# Designing a nanobody against a Mycolicibacterium DUF4440 protein

Our target is a DUF4440 domain-containing protein from Mycolicibacterium.

Here is its sequence: MADELFDVLIALEHRGWQSLCDGTGGDFCRDVLAEDVLLELGDGVIMDRVALTQTLGATQARMPPWTGYQIAGAHLLSVGAKAAAVEYIGTGYPGGGDPAFVATVCSVYRRTGRDWKLVLCRHTG

And here is the starting nanobody, numbered sequentially like the target: QVQLQESGGGLVQAGGSLRLSCAASGSVSNIYDMGWYRQAPGKQRELVAHSTSGGSTNYADSVKGRFTISRDNAKNTVYLQMNSLKPEDTAVYYCNALKIVSRFGGLDYWGQGTQVTVSS

The predicted pose of the binder on its target:
């Protein structure tokens, strides 16, 4: 297994989840999302980079930061020399007695130069 | 997707009361908050009140003490009790739900609106 690649990609996934806890979602999106990223949400909605940025801003205006998250059962799926995916069960905790958000997450990354960028992410419940 | 159905709007004299209801149906898991916005002619839509599934509430300053939001999570329904109504409360009232659909946040869902008219 490519343990080093797994560690790199899962760290990016951790950064993405952590950004909802500490208000750094804008920095994550700027640094990690590919220009051509597509996100499939749990309700079957597909967002591009512009739509995601708008949605993240609206959510931050209406929610406190999440109180925590968990990543469970993660594994790497190698696609090619410059592409790989990680799949796991992600849990986000809104706090305040609200139910946790739980989804199966599949994130596909593409390497550009030395950087890995998220090109496709799917949340299924 | 989430569908929101409002009811309870109408015409009322100043000082009167109305109770709005909004029921959510469809894919109702992980609705973080439900609430009410309003829009008077020529003005921007503004928040009236929200209630989270955990029971936290938030009100616009203009309605505090007069309006009470409540939520029945089992029925995915939110209510707005509006007392001591004033002509400036006249607006279309929209039910809103924010559903968490990803780690990146949620999606807003909106009802079609219900007219509230407060005559002087």
């Amino acid at each position: 297994m490519a343990d080093e690649l797994f560690d790199v990609l899962i760290a990016l996934e951790h950064r993405g989840w952590q950004s909802l806890c500490d208000g750094t979602g804008g920095d994550f999106c700027r640094d990690v999302l590919a220009e051509d990223v597509l996100l499939e949400l749990g309700d079957g909605v597909i967002m591009d980079r512009v739509a995601l940025t708008q949605t993240l801003g609206a959510t931050q205006a209406r929610m406190p930061p999440w109180t925590g998250y968990q990543i469970a059962g993660a594994h790497l799926l190698s696609v090619g020399a410059k592409a790989a995916a990680v799949e796991y069960i992600g849990t986000g905790y809104p706090g305040g007695g609200d139910p946790a958000f739980v989804a199966t997450v599949c994130s596909v990354y593409r390497r550009t130069g030395r950087d890995w960028k998220l090109v496709l992410c799917r949340h299924t419940g | 997707q989430v569908q929101l159905q409002e009811s309870g709007g109408g015409l009322v004299q100043a000082g009167g009361s109305l109770r709005l209801s909004c029921a959510a149906s469809g894919s109702v898991s992980n609705i973080y908050d439900m609430g009410w916005y309003r829009q008077a002619p020529g003005k921007q839509r503004e928040l009236v009140a929200h209630s989270t599934s955990g029971g936290s509430t938030n009100y616009a300053d203009s309605v505090k003490g007069r309006f009470t939001i409540s939520r029945d999570n089992a029925k995915n329904t939110v209510y707005l009790q509006m007392n001591s109504l004033k002509p400036e409360d006249t607006a279309v009232y929209y039910c809103n739900a924010l559903k968490i659909v990803s780690r990146f946040g949620g999606l807003d869902y909106w009802g079609q609106g219900t007219q509230v008219t407060v005559s002087s």

Every structure and outcome here comes from a computer model and its score, with nothing measured in the lab.

## Round 1

We begin with Gly54→His + Arg103→Val + Phe104→Met, spanning the binder's CDR2 and CDR3 loops, and the combination is expected to reduce affinity sharply. Arg103 normally forms a salt bridge with target Glu13 and hydrogen bonds with target Tyr88 and Ser107, all of which valine gives up. Met104 loses phenylalanine's contact with target Phe28 and His123. His54 gains contacts with target Gly96 and Gly97, but the CDR3 losses probably outweigh them. We keep the starting design.

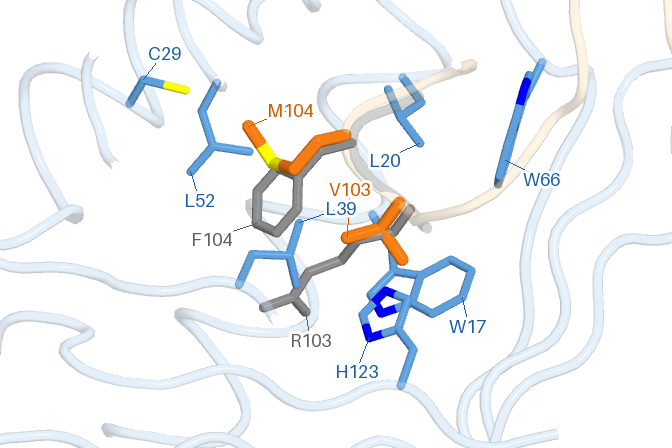
Arg103→Val + Phe104→Met, with old side chains in gray, new ones in orange, and target residues including Trp17, Leu39 and His123 in blue. Here and below, any dashes link polar atoms that lie close in one sampled model; some don't hold up in repeat predictions, and the text doesn't count them.

## Round 2

Next comes Arg103→Met + Phe104→Trp + Gly106→Leu, all in CDR3, and predicted affinity hardly moves. Met103 trades arginine's polar network for packing against target Gly16, Trp17, Leu20 and His123. Trp104 reaches target Cys121, while Leu106 rests on target Thr59 and Met63 without glycine's backbone hydrogen bond. Binder Asp33 and Asn96 also let go of target Arg62. New packing may offset lost polar contacts, and the starting design stays.

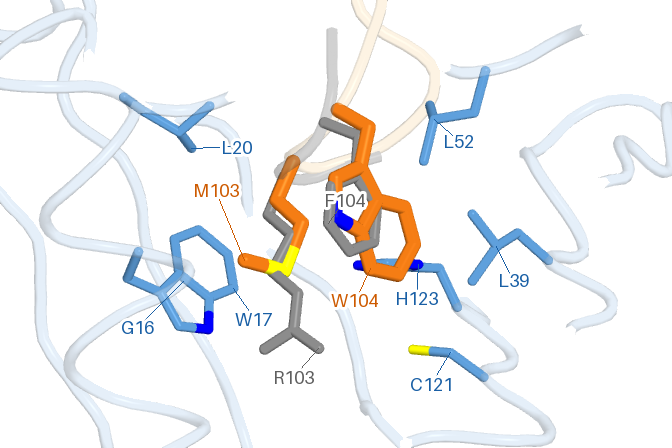
Arg103→Met + Phe104→Trp among target Trp17, Leu20, Leu39, Leu52 and His123.

## Round 3

Now take just Arg103→Met + Phe104→Trp: by the score, it is roughly level with the running best. Met103 again lies against target Trp17 and Leu20, and Trp104 spreads across target Leu20, Leu39, Leu41, Leu52 and Leu56. So arginine is replaceable in this pairing, perhaps because the larger hydrophobic surface compensates. With no clear gain, neither mutation is kept.

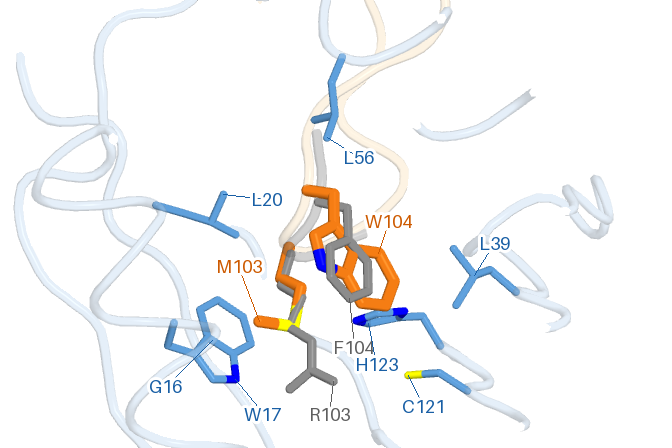
Arg103→Met + Phe104→Trp beside target Trp17, Leu20, Leu56 and Cys121.

## Round 4

Ser53→Tyr, in CDR2, is expected to enhance affinity. Serine hydrogen-bonds to target Asp98 through both backbone and side chain. Tyrosine keeps the backbone bond and lays its ring against Asp98 and Pro99 in that target loop. The broader contact seems worth more than serine's side-chain bond, and this design becomes the running best.

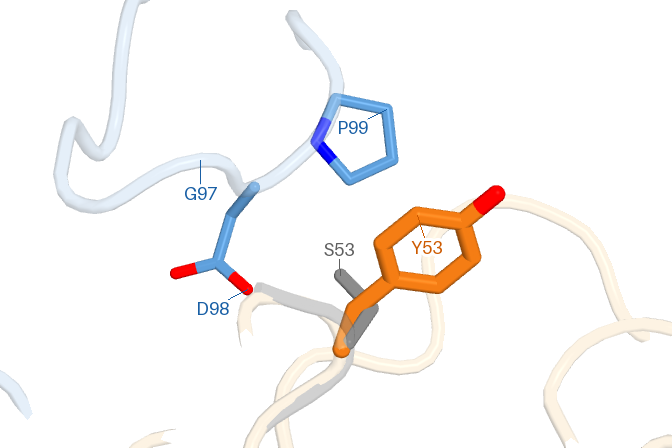
Ser53→Tyr next to target Gly97, Asp98 and Pro99.

## Round 5

With His50→Pro + Arg103→Gly + Asp108→Glu, the design is far inferior by the score. Glu108 preserves the salt bridge to target Arg62, which His50 only grazes to begin with. The conspicuous loss is at binder position 103, where glycine offers neither arginine's polar bonds nor methionine's packing. Proline might also strain CDR2, so we cannot assign the blame cleanly. We drop all three.

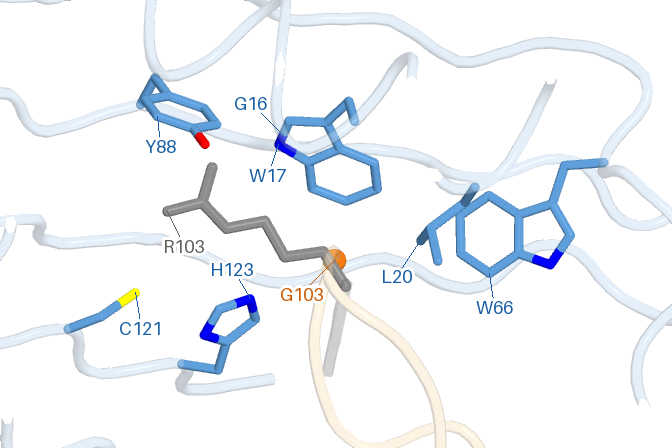
Arg103→Gly amid target Trp17, Leu20, Tyr88 and His123.

## Round 6

For Lys99→Val + Phe104→Asp + Gly106→Ser in CDR3, we expect a large reduction in affinity. Val99 loses the salt bridge to target Asp43. Asp104 brings a negative charge to a greasy site and only skims target Phe28, Leu52 and Leu56. Both look costly, whereas Ser106 retains the backbone hydrogen bond to target Thr59. The running best stands.

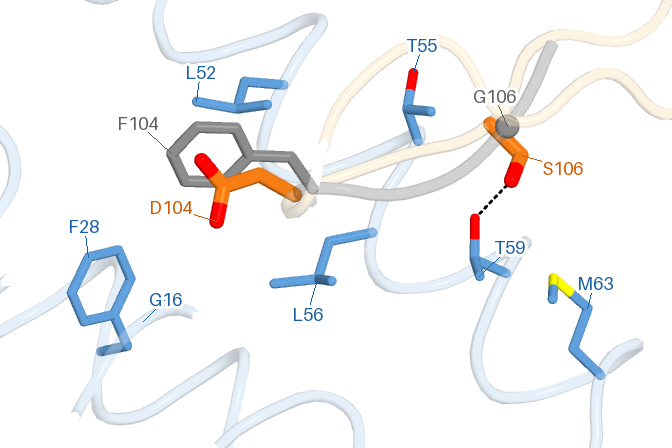
Phe104→Asp + Gly106→Ser with target Phe28, Leu52, Leu56 and Thr59.

## Round 7

Ile100→Pro on its own is inferior by the score. Isoleucine nestles against target Met63, Trp66 and Phe101, which proline scarcely reaches. Binder Asn30 also loses its hold on target Ala100 and Phe101, and binder Arg103 its bond to target Tyr88. Proline's compact ring and restricted backbone probably fit this part of CDR3 poorly, so isoleucine stays.

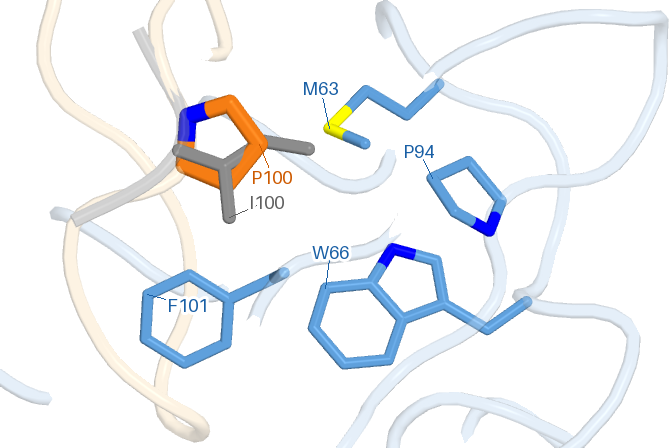
Ile100→Pro facing target Met63, Trp66, Pro94 and Phe101.

## Round 8

The pair Leu98→Glu + Arg103→Met is expected to reduce affinity greatly. Glu98 gains a salt bridge to target Arg62 and a hydrogen bond to target Thr59, while Met103 forfeits arginine's side-chain bonds and packs only against target Trp17. Remember that methionine is tolerated alongside Trp104. It may need that partner, or burying glutamate near target Met63 may be expensive. This round cannot separate the two, and we keep neither.

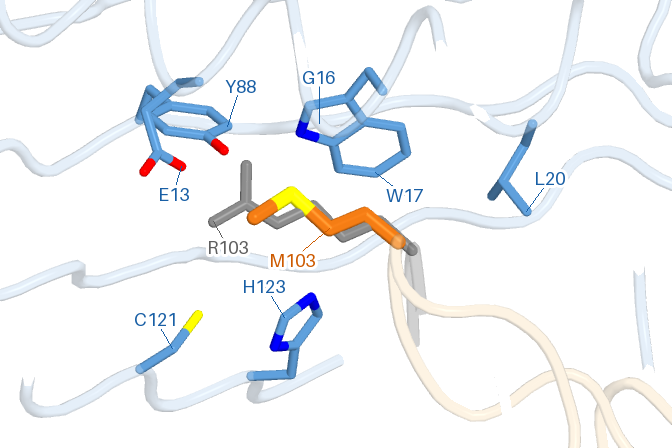
Arg103→Met surrounded by target Glu13, Trp17, Tyr88 and His123.

## Round 9

Tyr109→Lys, at the end of CDR3, leaves the score essentially unchanged. Tyrosine's hydrogen bond to target Asp43 disappears, and lysine finds no lasting partner despite its complementary charge. Binder Ile100 and Phe104 lose a little packing too. That hydrogen bond appears dispensable, but nothing is gained, so tyrosine remains.

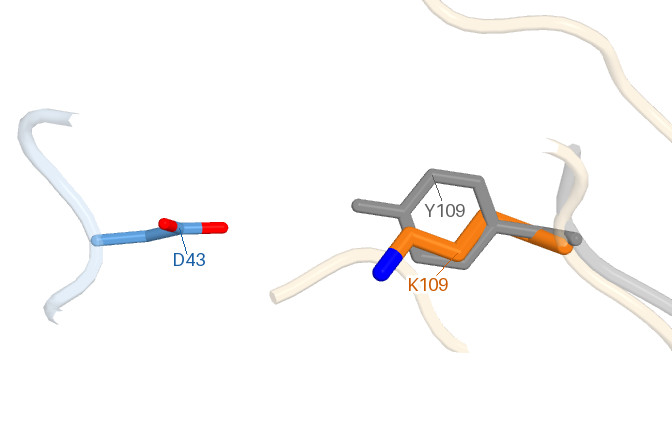
Tyr109→Lys near target Asp43.

## Round 10

Ser102→Asn is expected to reduce affinity. Serine touches target His123, and asparagine adds contact with target Leu41. Next door in CDR3, however, Arg103 loses its hydrogen bond to target Ser107. The larger side chain may nudge its neighbor out of place. We stay with serine.

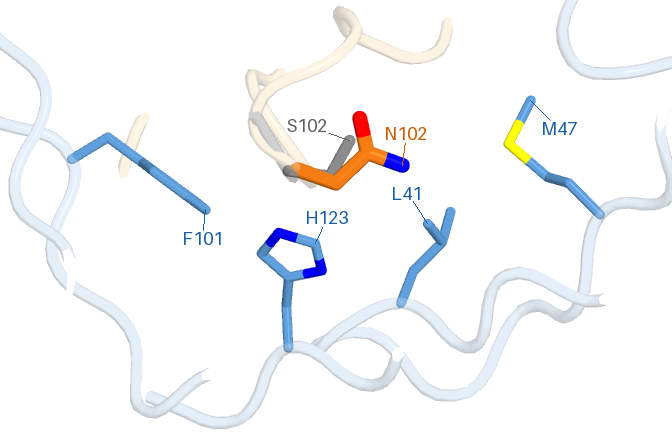
Ser102→Asn alongside target Leu41, Met47, Phe101 and His123.

## Round 11

Together, Asn96→Asp + Ile100→Leu + Gly106→Pro are superior by the score. Asp96 turns a hydrogen bond with target Arg62 into a salt bridge, although binder Asp33 loses its own bridge there. Leu100 holds on to target Met63 and Phe101. Pro106 keeps the backbone bond to target Thr59 and adds packing against Thr59, Gln60 and Met63, perhaps stiffening CDR3 as well. We cannot credit any one mutation, and all three join Tyr53 in the running best.

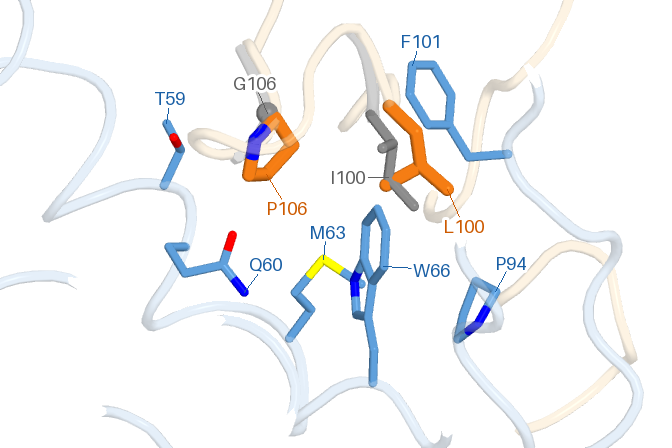
Ile100→Leu + Gly106→Pro with target Thr59, Gln60, Met63 and Phe101.

## Round 12

Asp108→Gln comes out inferior by the score. Glutamine still touches target Thr59 but, being neutral, cannot form the salt bridge to target Arg62. Binder Pro106 also loses its backbone bond to Thr59. Although binder Asp33 regains its bridge to Arg62, the negative charge at 108 seems to matter, and we retain it.

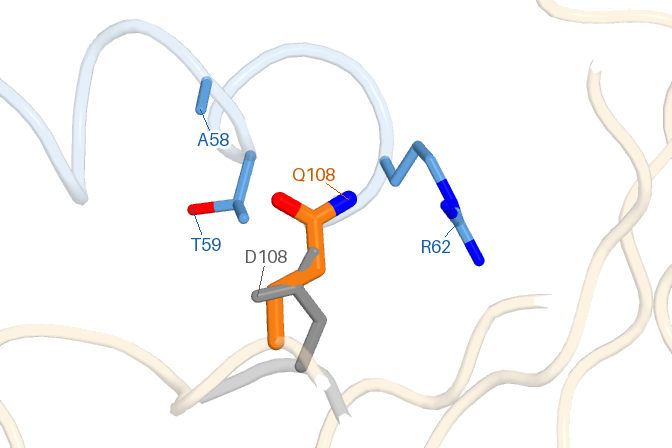
Asp108→Gln beside target Ala58, Thr59 and Arg62.

## Round 13

With Tyr32→Val + Tyr109→Asp, predicted affinity falls steeply. In CDR1, Tyr32 spans target Met63, Pro94 and Asp98, whereas valine reaches only Met63. Asp109 loses the hydrogen bond to target Asp43, as does binder Ser27. Since Lys109 loses that bond at little cost, the likelier causes are reduced packing at 32, repulsion between Asp109 and Asp43, or both. Neither mutation goes forward.

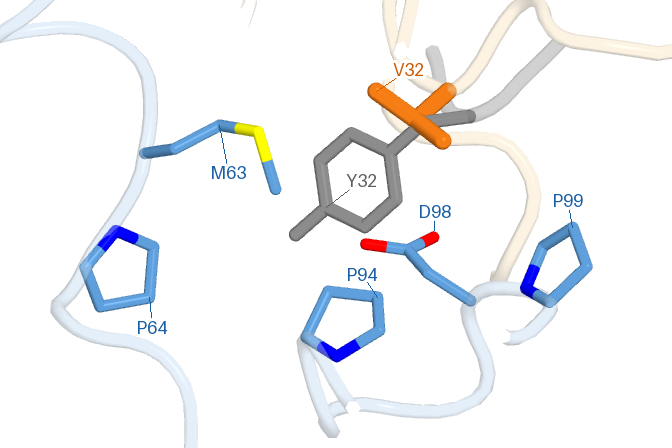
Tyr32→Val among target Met63, Pro64, Pro94 and Asp98.

## Round 14

Staying in CDR1, Tyr32→His + Asp33→Glu is expected to enhance affinity. His32 keeps a ring against target Met63 and Asp98 and adds a hydrogen bond to Asp98. Glu33, a carbon longer than aspartate, restores the salt bridge to target Arg62. Binder Asn30 recovers target Ala100 and Phe101, although CDR2 gives up hydrogen bonds to Asp98. The credit belongs to the pair, and both enter the running best.

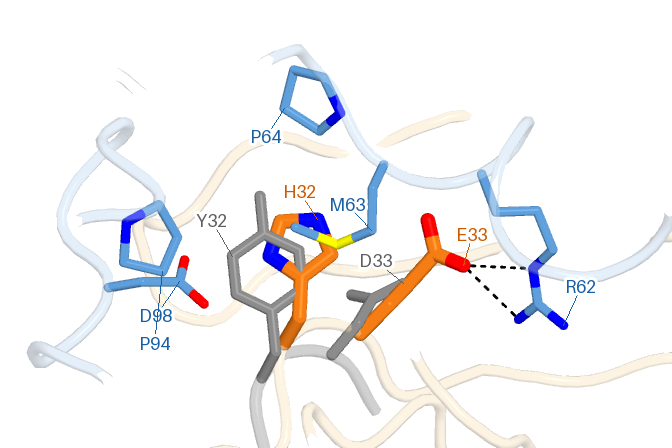
Tyr32→His + Asp33→Glu facing target Arg62, Met63 and Asp98.

## Round 15

Back in CDR3, Lys99→Tyr + Phe104→Leu gives a design that is inferior by the score. Tyr99 loses the salt bridge to target Asp43. Leu104 still meets target Phe28, Leu39 and Leu52 and gains a backbone bond to target Gln60, but it falls short of Leu118, Cys121 and His123. Either loss could be responsible, and we set both mutations aside.

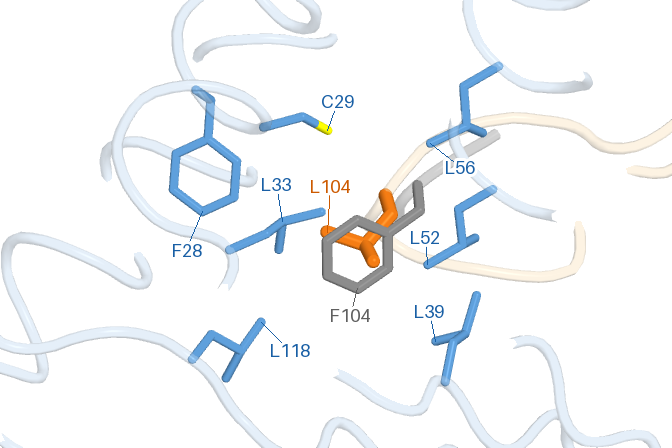
Phe104→Leu amid target Phe28, Leu39, Leu52 and Leu118.

## Round 16

Lys99→Leu alone is expected to reduce affinity. Leucine makes no stable contact in place of the bridge to target Asp43, and its binder neighbors Leu98 and Leu100 lose some packing. Valine and tyrosine lose the same bridge, which suggests that positive charge is what counts here. Lysine stays.

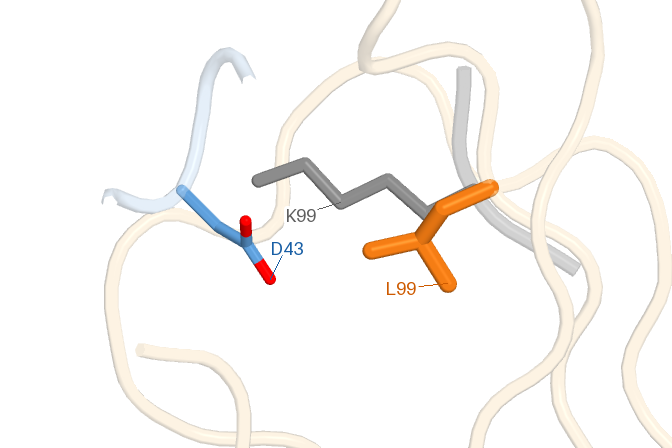
Lys99→Leu near target Asp43.

## What this target wants from a binder

The overall best is the design from round 14, carrying Tyr32→His + Asp33→Glu + Ser53→Tyr + Asn96→Asp + Ile100→Leu + Gly106→Pro. It is far superior to the start by the score, and its interface is predicted with confidence.

Here is its sequence: QVQLQESGGGLVQAGGSLRLSCAASGSVSNIHEMGWYRQAPGKQRELVAHSTYGGSTNYADSVKGRFTISRDNAKNTVYLQMNSLKPEDTAVYYCDALKLVSRFGPLDYWGQGTQVTVSS

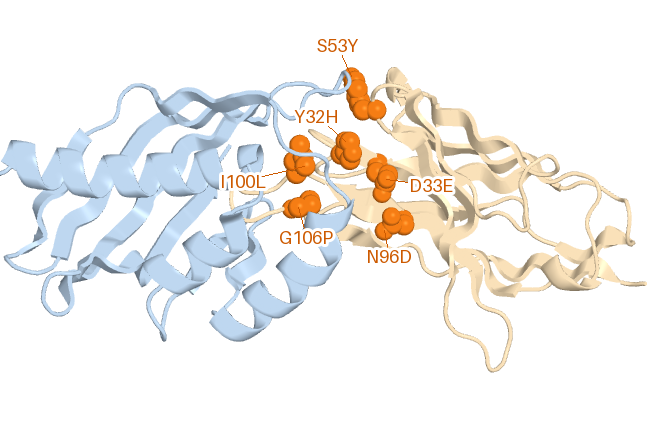
The whole final complex, with the target in pale blue, the binder in pale orange and side chains that differ from the start as orange spheres.

The predictions favor a CDR3 that combines hydrophobic packing with matched charges. Binder position 104 suits a large aromatic against target Leu39, Leu52 and His123, and position 100 suits leucine or isoleucine near target Met63. Binder Val101 and Leu107 cover target Leu41, while a small Ser102 sits beside Arg103, which pairs with target Glu13. Methionine at 103 breaks even only in designs that also have Trp104.

Around that core, the predictions favor acids at binder positions 33, 96 and 108 to surround target Arg62, and lysine at 99 for target Asp43. They also favor binder Tyr53 and His32 against the target's Asp98 loop, and Pro106 against target Thr59, though Tyr53 is the only gain shown by a single mutation.

What fares poorly in these models is removing the binder's charge at 99 or 108, putting proline at 100, or enlarging 102 to asparagine. Combined mutations also warn against small residues at 32 or 103, and against acids at 98, 104 or 109.